Antibody Fv variants against bovine mitochondrial acyl carrier protein

This site on the carrier domain of bovine mitochondrial acyl carrier protein posed a mixed chemical problem: a small hydrophobic helical face ringed by aspartates and glutamates. An antibody had to cover the nonpolar patch without burying carboxylates that lacked a partner. All structures and binding effects described here were computed, and none were measured.

Target: EGIKDRVLYVLKLYDKIDPEKLSVNSHFMKDLGLDSLDQVEIIMAMEDEFGFEIPDIDAEKLMCPQEIVDYIADKK

Starting Fv: VH: QVQLVQSGAEVKKPGASVKVSCKAFGYTRHLYVIHWVRQAPGQGLEWVGWILIWDGETNYAQKFQGRVTMTRDTSISTAYMELSRLRSDDTAVYYCARLLKLGKYSTIWGQGTMVTVSS VL: DIQMTQSPSSVSASVGDRVTIACRASESVGIRLNWYQQRPGKAPQLLIYAASNLASGVPSRFSGSGSGTDFTLTINSLQPEDFATYYCQQDKHSPFTFGGGTKLEIK

This is the structural model for those sequences.
């Protein structure tokens, strides 16, 4: 499918993420130590990678890579 | 054509407060952050803090903790910065800015608001 | 707080010259280093983000390099419109501190 691999690729390029701590279920705040500003930047990077906007109401719910993968898979 | 338009210049006495507004035009989403940056006359840029528009979360430089309050009103696409207990060294141009730098999005700065604190 | 130190504080150069501006962070910021241009009487504008990426619409004569603590902005073939003050800023850790600025004057 490739969606998961692309999501993880984008996240591995994010310099505030320790790749040793990154898994599909890693919570951005609780597990990766990111803040809300980082979440906004990550969502924007995903929009660029996948070529569509994620509405605000949906974006606020995306707290780990798996949730992003599921969201993108549902919209494709 | 996103624009940030700020309220007009203010003259204040020491001990007073000032509230600067920053209205966004041409952008209706709430997925962004507004940074506030000030610049004293003839000096460099100083970061004050940010506010996340979608939920109102804030982050302030320690120097301003306890004196600055950032808020927003999403119904009119406007962010605010209030600075209290003003002193003469708070005299500066205060800028609001959307500093999203990922991908193809550019940063956008307001025109600045001069705040003068003098007795 | 991460202290950002720029050098030089000012530089005078001719059209066509190559100019370099240095920025040093007091601790590593990885690649989280931005460069801004501020023309007199105007708000700053982003030139470079993430150490080396040109912002949209920025001419290719501008380039950035570095990682960790040491960063450089280079302007190749200086043009009259490049008269401005340049600031570095780290956005790795709050507060997102700026350097003291470098004023570029065209001879």
């Amino acid at each position: 499918e490739g969606i998961k691999d692309r999501v993880l690729y984008v996240l591995k390029l994010y310099d505030k993420i320790d790749p040793e701590k990154l898994s599909v279920n890693s919570h951005f705040m609780k597990d990766l130590g990111l803040d809300s500003l980082d979440q906004v930047e990550i969502i924007m990077a995903m929009e660029d990678e996948f070529g569509f906007e994620i509405p605000d109401i949906d974006a606020e719910k995306l707290m780990c890579p798996q949730e992003i993968v599921d969201y993108i898979a549902d919209k494709k | 054509q996103v624009q940030l338009v700020q309220s007009g210049a203010e003259v204040k006495k020491p001990g007073a407060s000032v509230k600067v507004s920053c209205k966004a035009f041409g952008y209706t989403r709430h997925l962004y952050v507004i940074h506030w940056v000030r610049q004293a006359p003839g000096q460099g840029l100083e970061w004050v803090g940010w506010i996340l528009i979608w939920d109102g979360e804030t982050n302030y430089a320690q120097k301003f903790q306890g004196r600055v309050t950032m808020t927003r009103d999403t119904s009119i696409s406007t962010a605010y910065m209030e600075l209290s207990r003003l002193r003469s060294d708070d005299t500066a141009v205060y800028y609001c800015a959307r500093l999203l730098k990922l991908g193809k999005y550019s940063t956008i700065w307001g025109q600045g608001t001069m705040v003068t604190v003098s007795s | 707080d991460i202290q950002m130190t720029q050098s030089p504080s000012s530089v005078s150069a001719s059209v066509g010259d190559r100019v370099t501006i240095a920025c040093r962070a007091s601790e590593s910021v990885g690649i989280r280093l931005n460069w801004y241009q501020q023309r007199p009487g105007k708000a700053p504008q982003l030139l470079i983000y993430a150490a080396s990426n040109l912002a949209s619409g920025v001419p290719s004569r501008f380039s950035g390099s570095g990682s960790g603590t040491d960063f450089t902005l280079t302007i190749n073939s200086l043009q009259p419109e490049d008269f401005a003050t340049y600031y570095c800023q780290q956005d790795k850790h709050s507060p997102f501190t700026f350097g003291g600025g470098t004023k570029l004057e065209i001879k």

Residues were numbered sequentially along each chain, not by an antibody scheme. In the starting model, heavy-chain V33 and W50 and light-chain F96 surrounded target L37. Each mutant was built on and compared with the baseline, the best design up to that point.

Heavy-chain R29N with light-chain R32Y replaced two arginines. The first had formed salt bridges with target E47, E53 and D56, and the second with D15 and E41. The pair was predicted to be neutral, and the baseline stayed. In a shifted pose, N29 hydrogen-bonded to target E47 and the I54 backbone, and Y32 to the L13 and D15 backbone, perhaps offsetting the lost charge pairs.

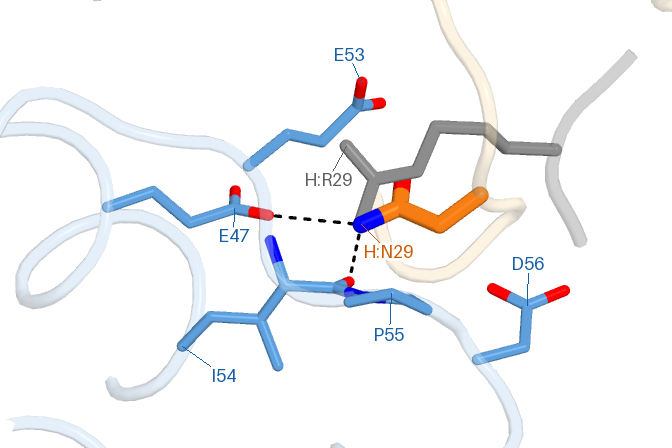
Heavy-chain R29N, with the old side chain gray, the new one orange, and target E47, E53, I54, P55 and D56 blue. Here and below, any dashes link polar atoms that lie close in one sampled model; the description keeps to bonds found in a majority of the models.

Heavy-chain W54G with light-chain L33V removed a CDR-H2 indole lying against target Q39, V40, A59 and E60 and shortened a leucine with no stable target contact. Computed binding was essentially unchanged, and neither mutation was kept. G54 made no lasting contact, but heavy-chain L100 and K101 reached target E41 and Y14, possibly compensating.

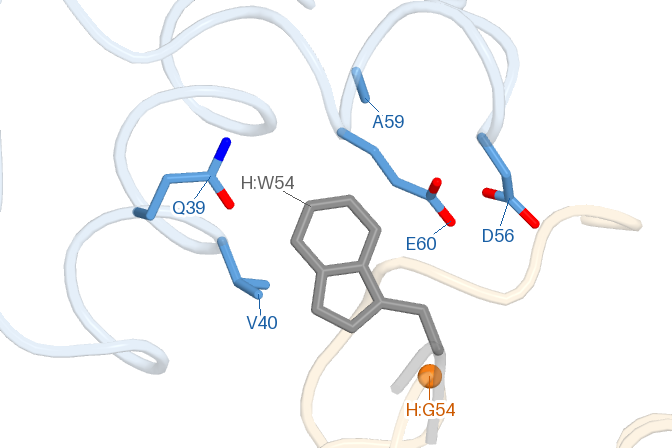
Heavy-chain W54G beside target Q39, V40, A59 and E60.

Heavy-chain W54L/K104D changed the same tryptophan and a CDR-H3 lysine that grazed target D48. The mutant was predicted to be tolerated and did not displace the baseline. L54 rested on target D56, while D104 had no steady partner, suggesting that neither original side chain was essential here.

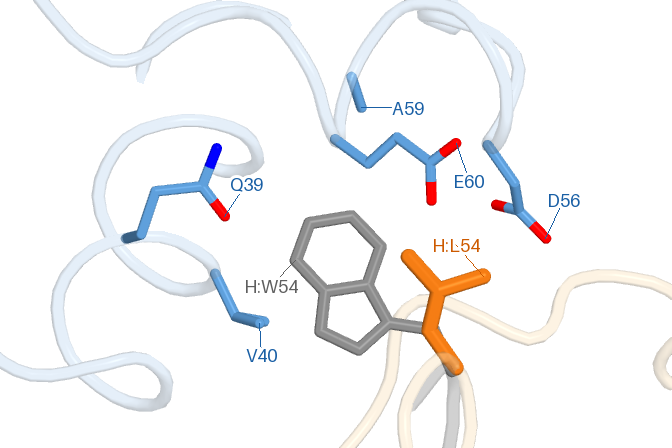
Heavy-chain W54L beside target Q39, V40, D56 and E60.

Heavy-chain Y27V with light-chain K92R altered a tyrosine without stable target contacts and a CDR-L3 lysine whose backbone hydrogen-bonded to target K16. Computed binding went up sharply, and this became the baseline. R92 kept the backbone bond and added a salt bridge to target D15. Arginine's longer reach plausibly helped, although its effect was not separated from that of Y27V.

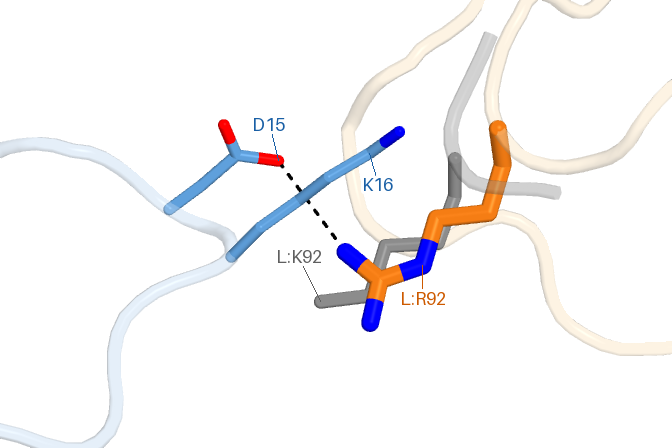
Light-chain K92R with target D15 and K16.

Heavy-chain L31Y/L102E replaced a CDR-H1 leucine that had no steady contact in this baseline and a CDR-H3 leucine that brushed target E41 and M44. The pair was predicted to be beneficial and was carried forward. Y31 hydrogen-bonded to target Q39 and lay against V40, D56, A59 and E60, while heavy-chain W54 moved toward target I57. E102 only skimmed target D48. A ring with a polar tip seemed well suited to this mixed surface, though neither mutation was tested alone.

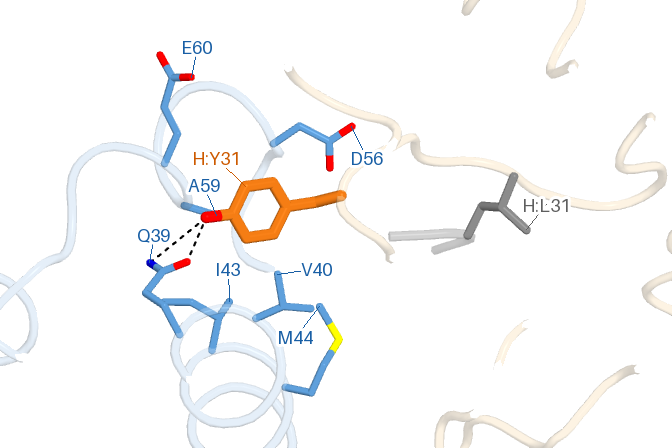
Heavy-chain L31Y near target Q39, V40, D56, A59 and E60, with the old binder laid onto the new pose.

Heavy-chain Y31T/E57T exchanged that tyrosine and a CDR-H2 glutamate hydrogen-bonded to target S36. The mutant ranked far worse and was dropped. T31 had no stable contact, and T57 scarcely reached S36. Threonine was probably too short to cover the surface under the ring.

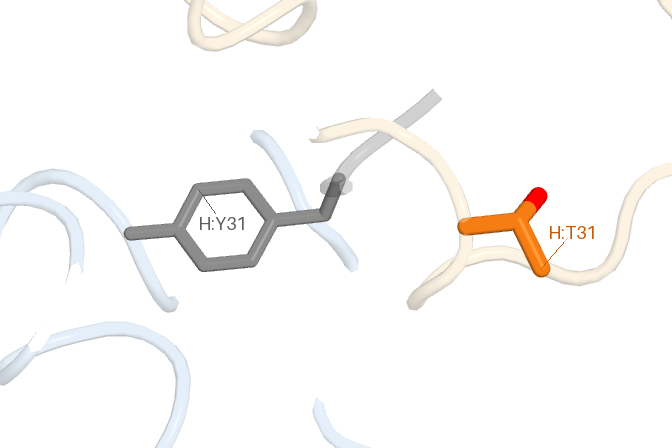
Heavy-chain Y31T, with the old binder superposed on the new pose.

Heavy-chain Y31N/V33K altered the same tyrosine together with the valine resting on target L37. It was strongly disfavored by the calculation. No reliable pose emerged, so contacts could not explain the result. Losing the ring and placing a charge beside a leucine were both plausible costs.

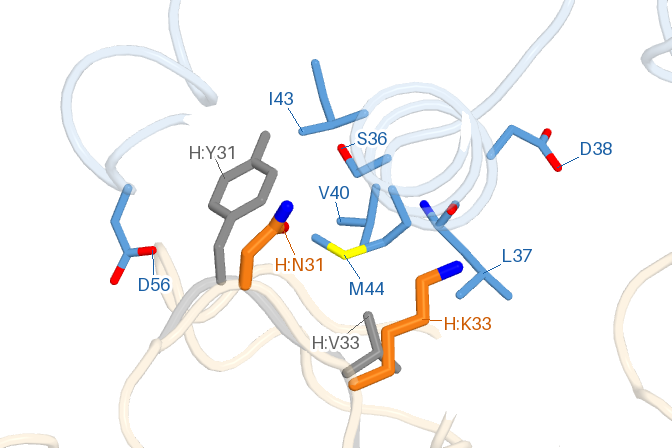
Heavy-chain Y31N/V33K laid onto the earlier design's pose, near target S36, L37, V40 and D56.

Heavy-chain L52Q/E57T changed a leucine in light contact with target S36 and V40, plus the glutamate bonded to S36. Computed binding went down steeply, and the baseline stood. The pose was too uncertain to interpret, although a polar side chain at 52 may have been a poor neighbor for the hydrophobic patch.

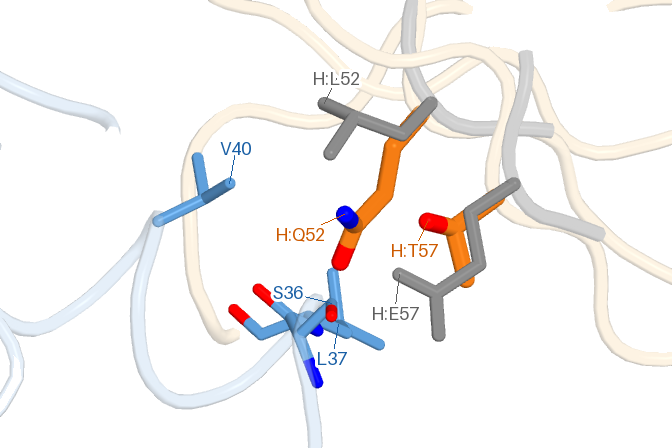
Heavy-chain L52Q/E57T laid onto the earlier design's pose, near target S36, L37 and V40.

Heavy-chain L52R with light-chain R92N replaced that leucine and the arginine paired with target D15. The combination was predicted to be highly damaging and was discarded. R52 hydrogen-bonded to target S36, while N92 kept the backbone bond to K16 but lost the salt bridge. Heavy-chain R29 also parted from target E53. The missing charge pairs or the bulky cation at 52 could have been responsible.

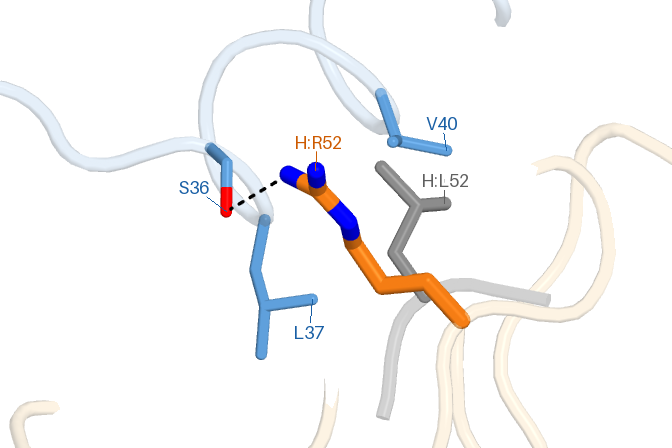
Heavy-chain L52R beside target S36, L37 and V40.

Heavy-chain R29I/Y105N changed two partners of target E47. The arginine had also bonded to target E53, D56 and the I54 backbone, and the CDR-H3 tyrosine had covered M44. This mutant ranked far worse than the baseline. The pose shifted, I29 made no stable contact, and N105 retained only M44. Losing both sets of polar bonds was the likely cost, even though heavy-chain Y32 picked up target E47.

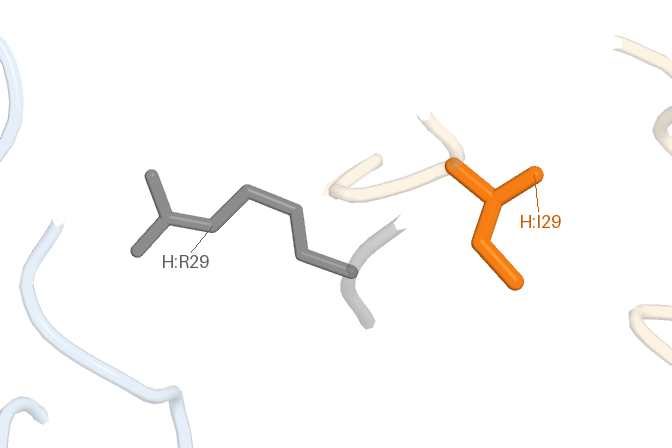
Heavy-chain R29I, with the old binder laid onto the new pose.

Heavy-chain Y31I/G103Q replaced the tyrosine bonded to target Q39 and a glycine at the edge of target D48. It was predicted to be deleterious and was not kept. Neither new residue held a steady contact, suggesting that hydrophobicity at 31 could not substitute for tyrosine's reach and hydroxyl. Losing the glycine may also have constrained CDR-H3.

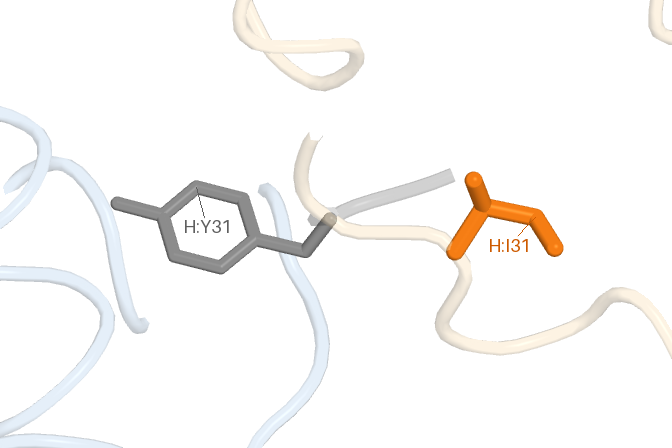
Heavy-chain Y31I, with the old binder overlaid on the new pose.

Heavy-chain H30L/E57T altered a histidine whose backbone bonded to target D56, along with the glutamate bonded to target S36. The mutant ranked better and became the baseline. L30 preserved the backbone bond, T57 only grazed S36, and heavy-chain W50 settled against that serine. These contacts did not clearly explain the gain. The result did suggest that the earlier losses involving E57T owed more to its partner mutations.

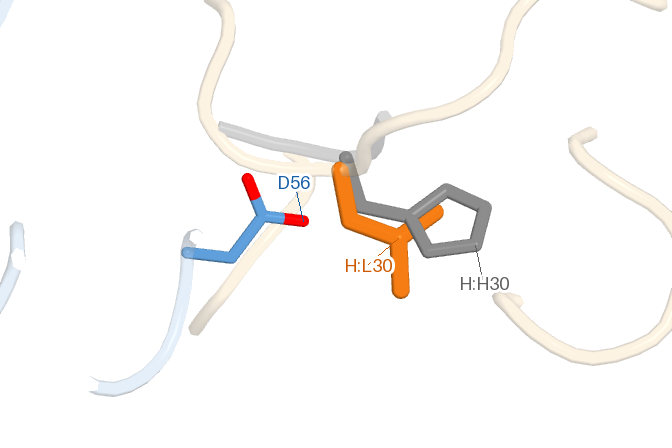
Heavy-chain H30L with target D56.

Heavy-chain E102L/Y105F removed a carboxylate close to target D48 and the hydroxyl of the tyrosine that contacted target M44 and E47. Computed binding went down markedly, and both mutations were set aside. L102 nestled against target L13, Y14 and A45, but F105 lost both contacts. The hydroxyl may have anchored the ring, and the new leucine packing may have drawn the loop out of position.

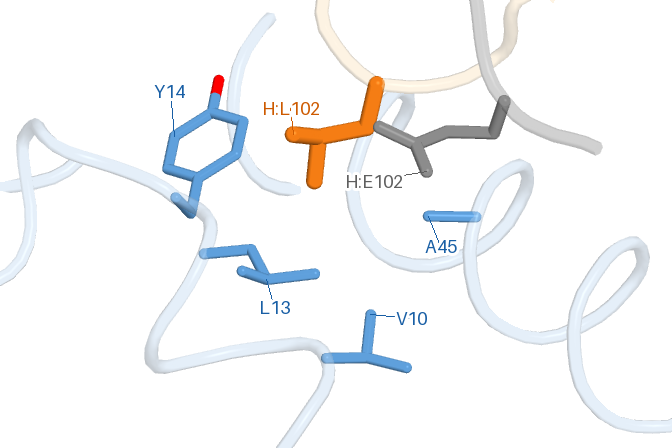
Heavy-chain E102L near target V10, L13, Y14 and A45, with the old binder laid onto the new pose.

Heavy-chain V33A/W54L shrank the valine on target L37 and the tryptophan, which now touched target D56 and I57 and hydrogen-bonded to E60. The calculation disfavored the pair, leaving the baseline in place. A33 hardly reached L37, and L54 lost I57 and the hydrogen bond. Since W54L had been tolerated earlier, looser packing at L37 was a reasonable suspect, although the tryptophan's role had changed in the meantime.

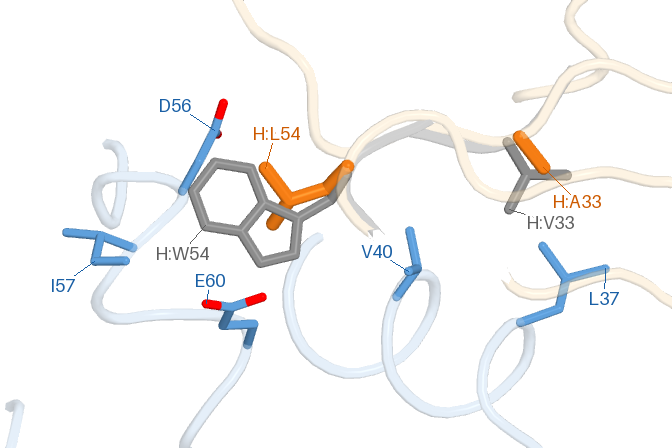
Heavy-chain V33A/W54L with target L37, V40, D56, I57 and E60.

Heavy-chain R29K with light-chain V29Y changed the arginine bridging target E47 and D56 and a valine that brushed target D15. The mutant was predicted to be neutral and was not adopted. K29 lost D56 but kept the E47 salt bridge and the bond to the I54 backbone, which apparently sufficed. Light-chain Y29 found no stable partner.

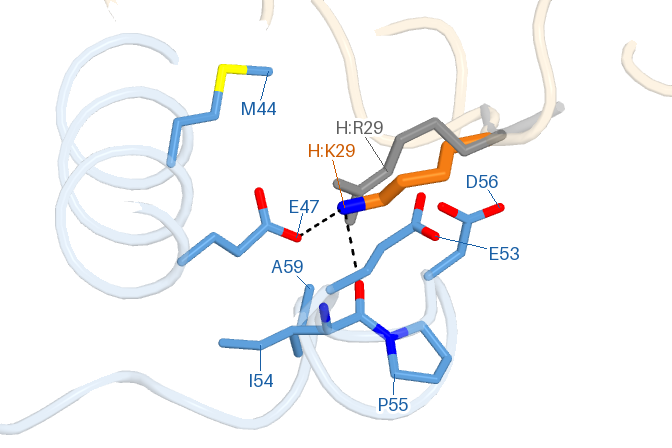
Heavy-chain R29K beside target E47, E53, I54 and D56.

The best design overall carried heavy-chain Y27V/H30L/L31Y/E57T/L102E and light-chain K92R. It ranked far better than the start in predicted binding, and its interface was modelled with confidence.

Final Fv: VH: QVQLVQSGAEVKKPGASVKVSCKAFGVTRLYYVIHWVRQAPGQGLEWVGWILIWDGTTNYAQKFQGRVTMTRDTSISTAYMELSRLRSDDTAVYYCARLLKEGKYSTIWGQGTMVTVSS VL: DIQMTQSPSSVSASVGDRVTIACRASESVGIRLNWYQQRPGKAPQLLIYAASNLASGVPSRFSGSGSGTDFTLTINSLQPEDFATYYCQQDRHSPFTFGGGTKLEIK

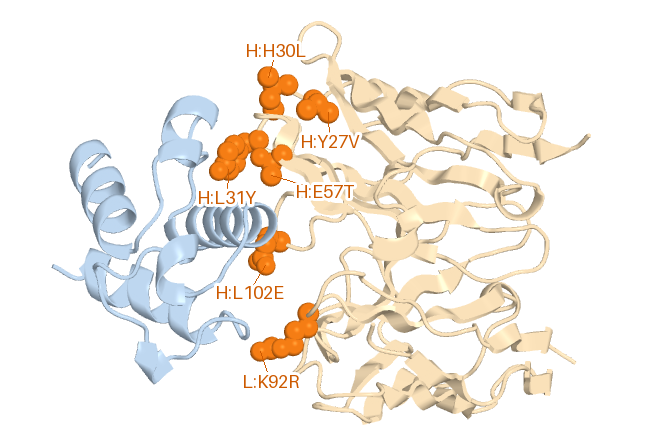
The whole final complex, with the target pale blue, the binder pale orange, and side chains that differ from the start as orange spheres.

Because mutations came in pairs, the preferences of single positions remained inferences. The predictions favored tyrosine at heavy-chain 31, spanning target Q39, V40 and A59, and at heavy-chain 105, covering target M44 and bonding to E47. They also favored nonpolar cover for target L37 and V40 from heavy-chain V33, W50 and L52 and light-chain F96. On the acidic rim, they preferred arginine at light-chain 92 for target D15, and a hydrogen-bond donor at heavy-chain 29 for target E47 and the I54 backbone, where arginine, lysine and asparagine all served. Heavy-chain 54 and 57 appeared more forgiving. The calculation disfavored mutants that put smaller, nonaromatic residues at heavy-chain 31, brought polar or charged groups to heavy-chain 33 or 52, loosened the packing on target L37, or gave up polar bonds to target D15 and E47 without adequate replacements.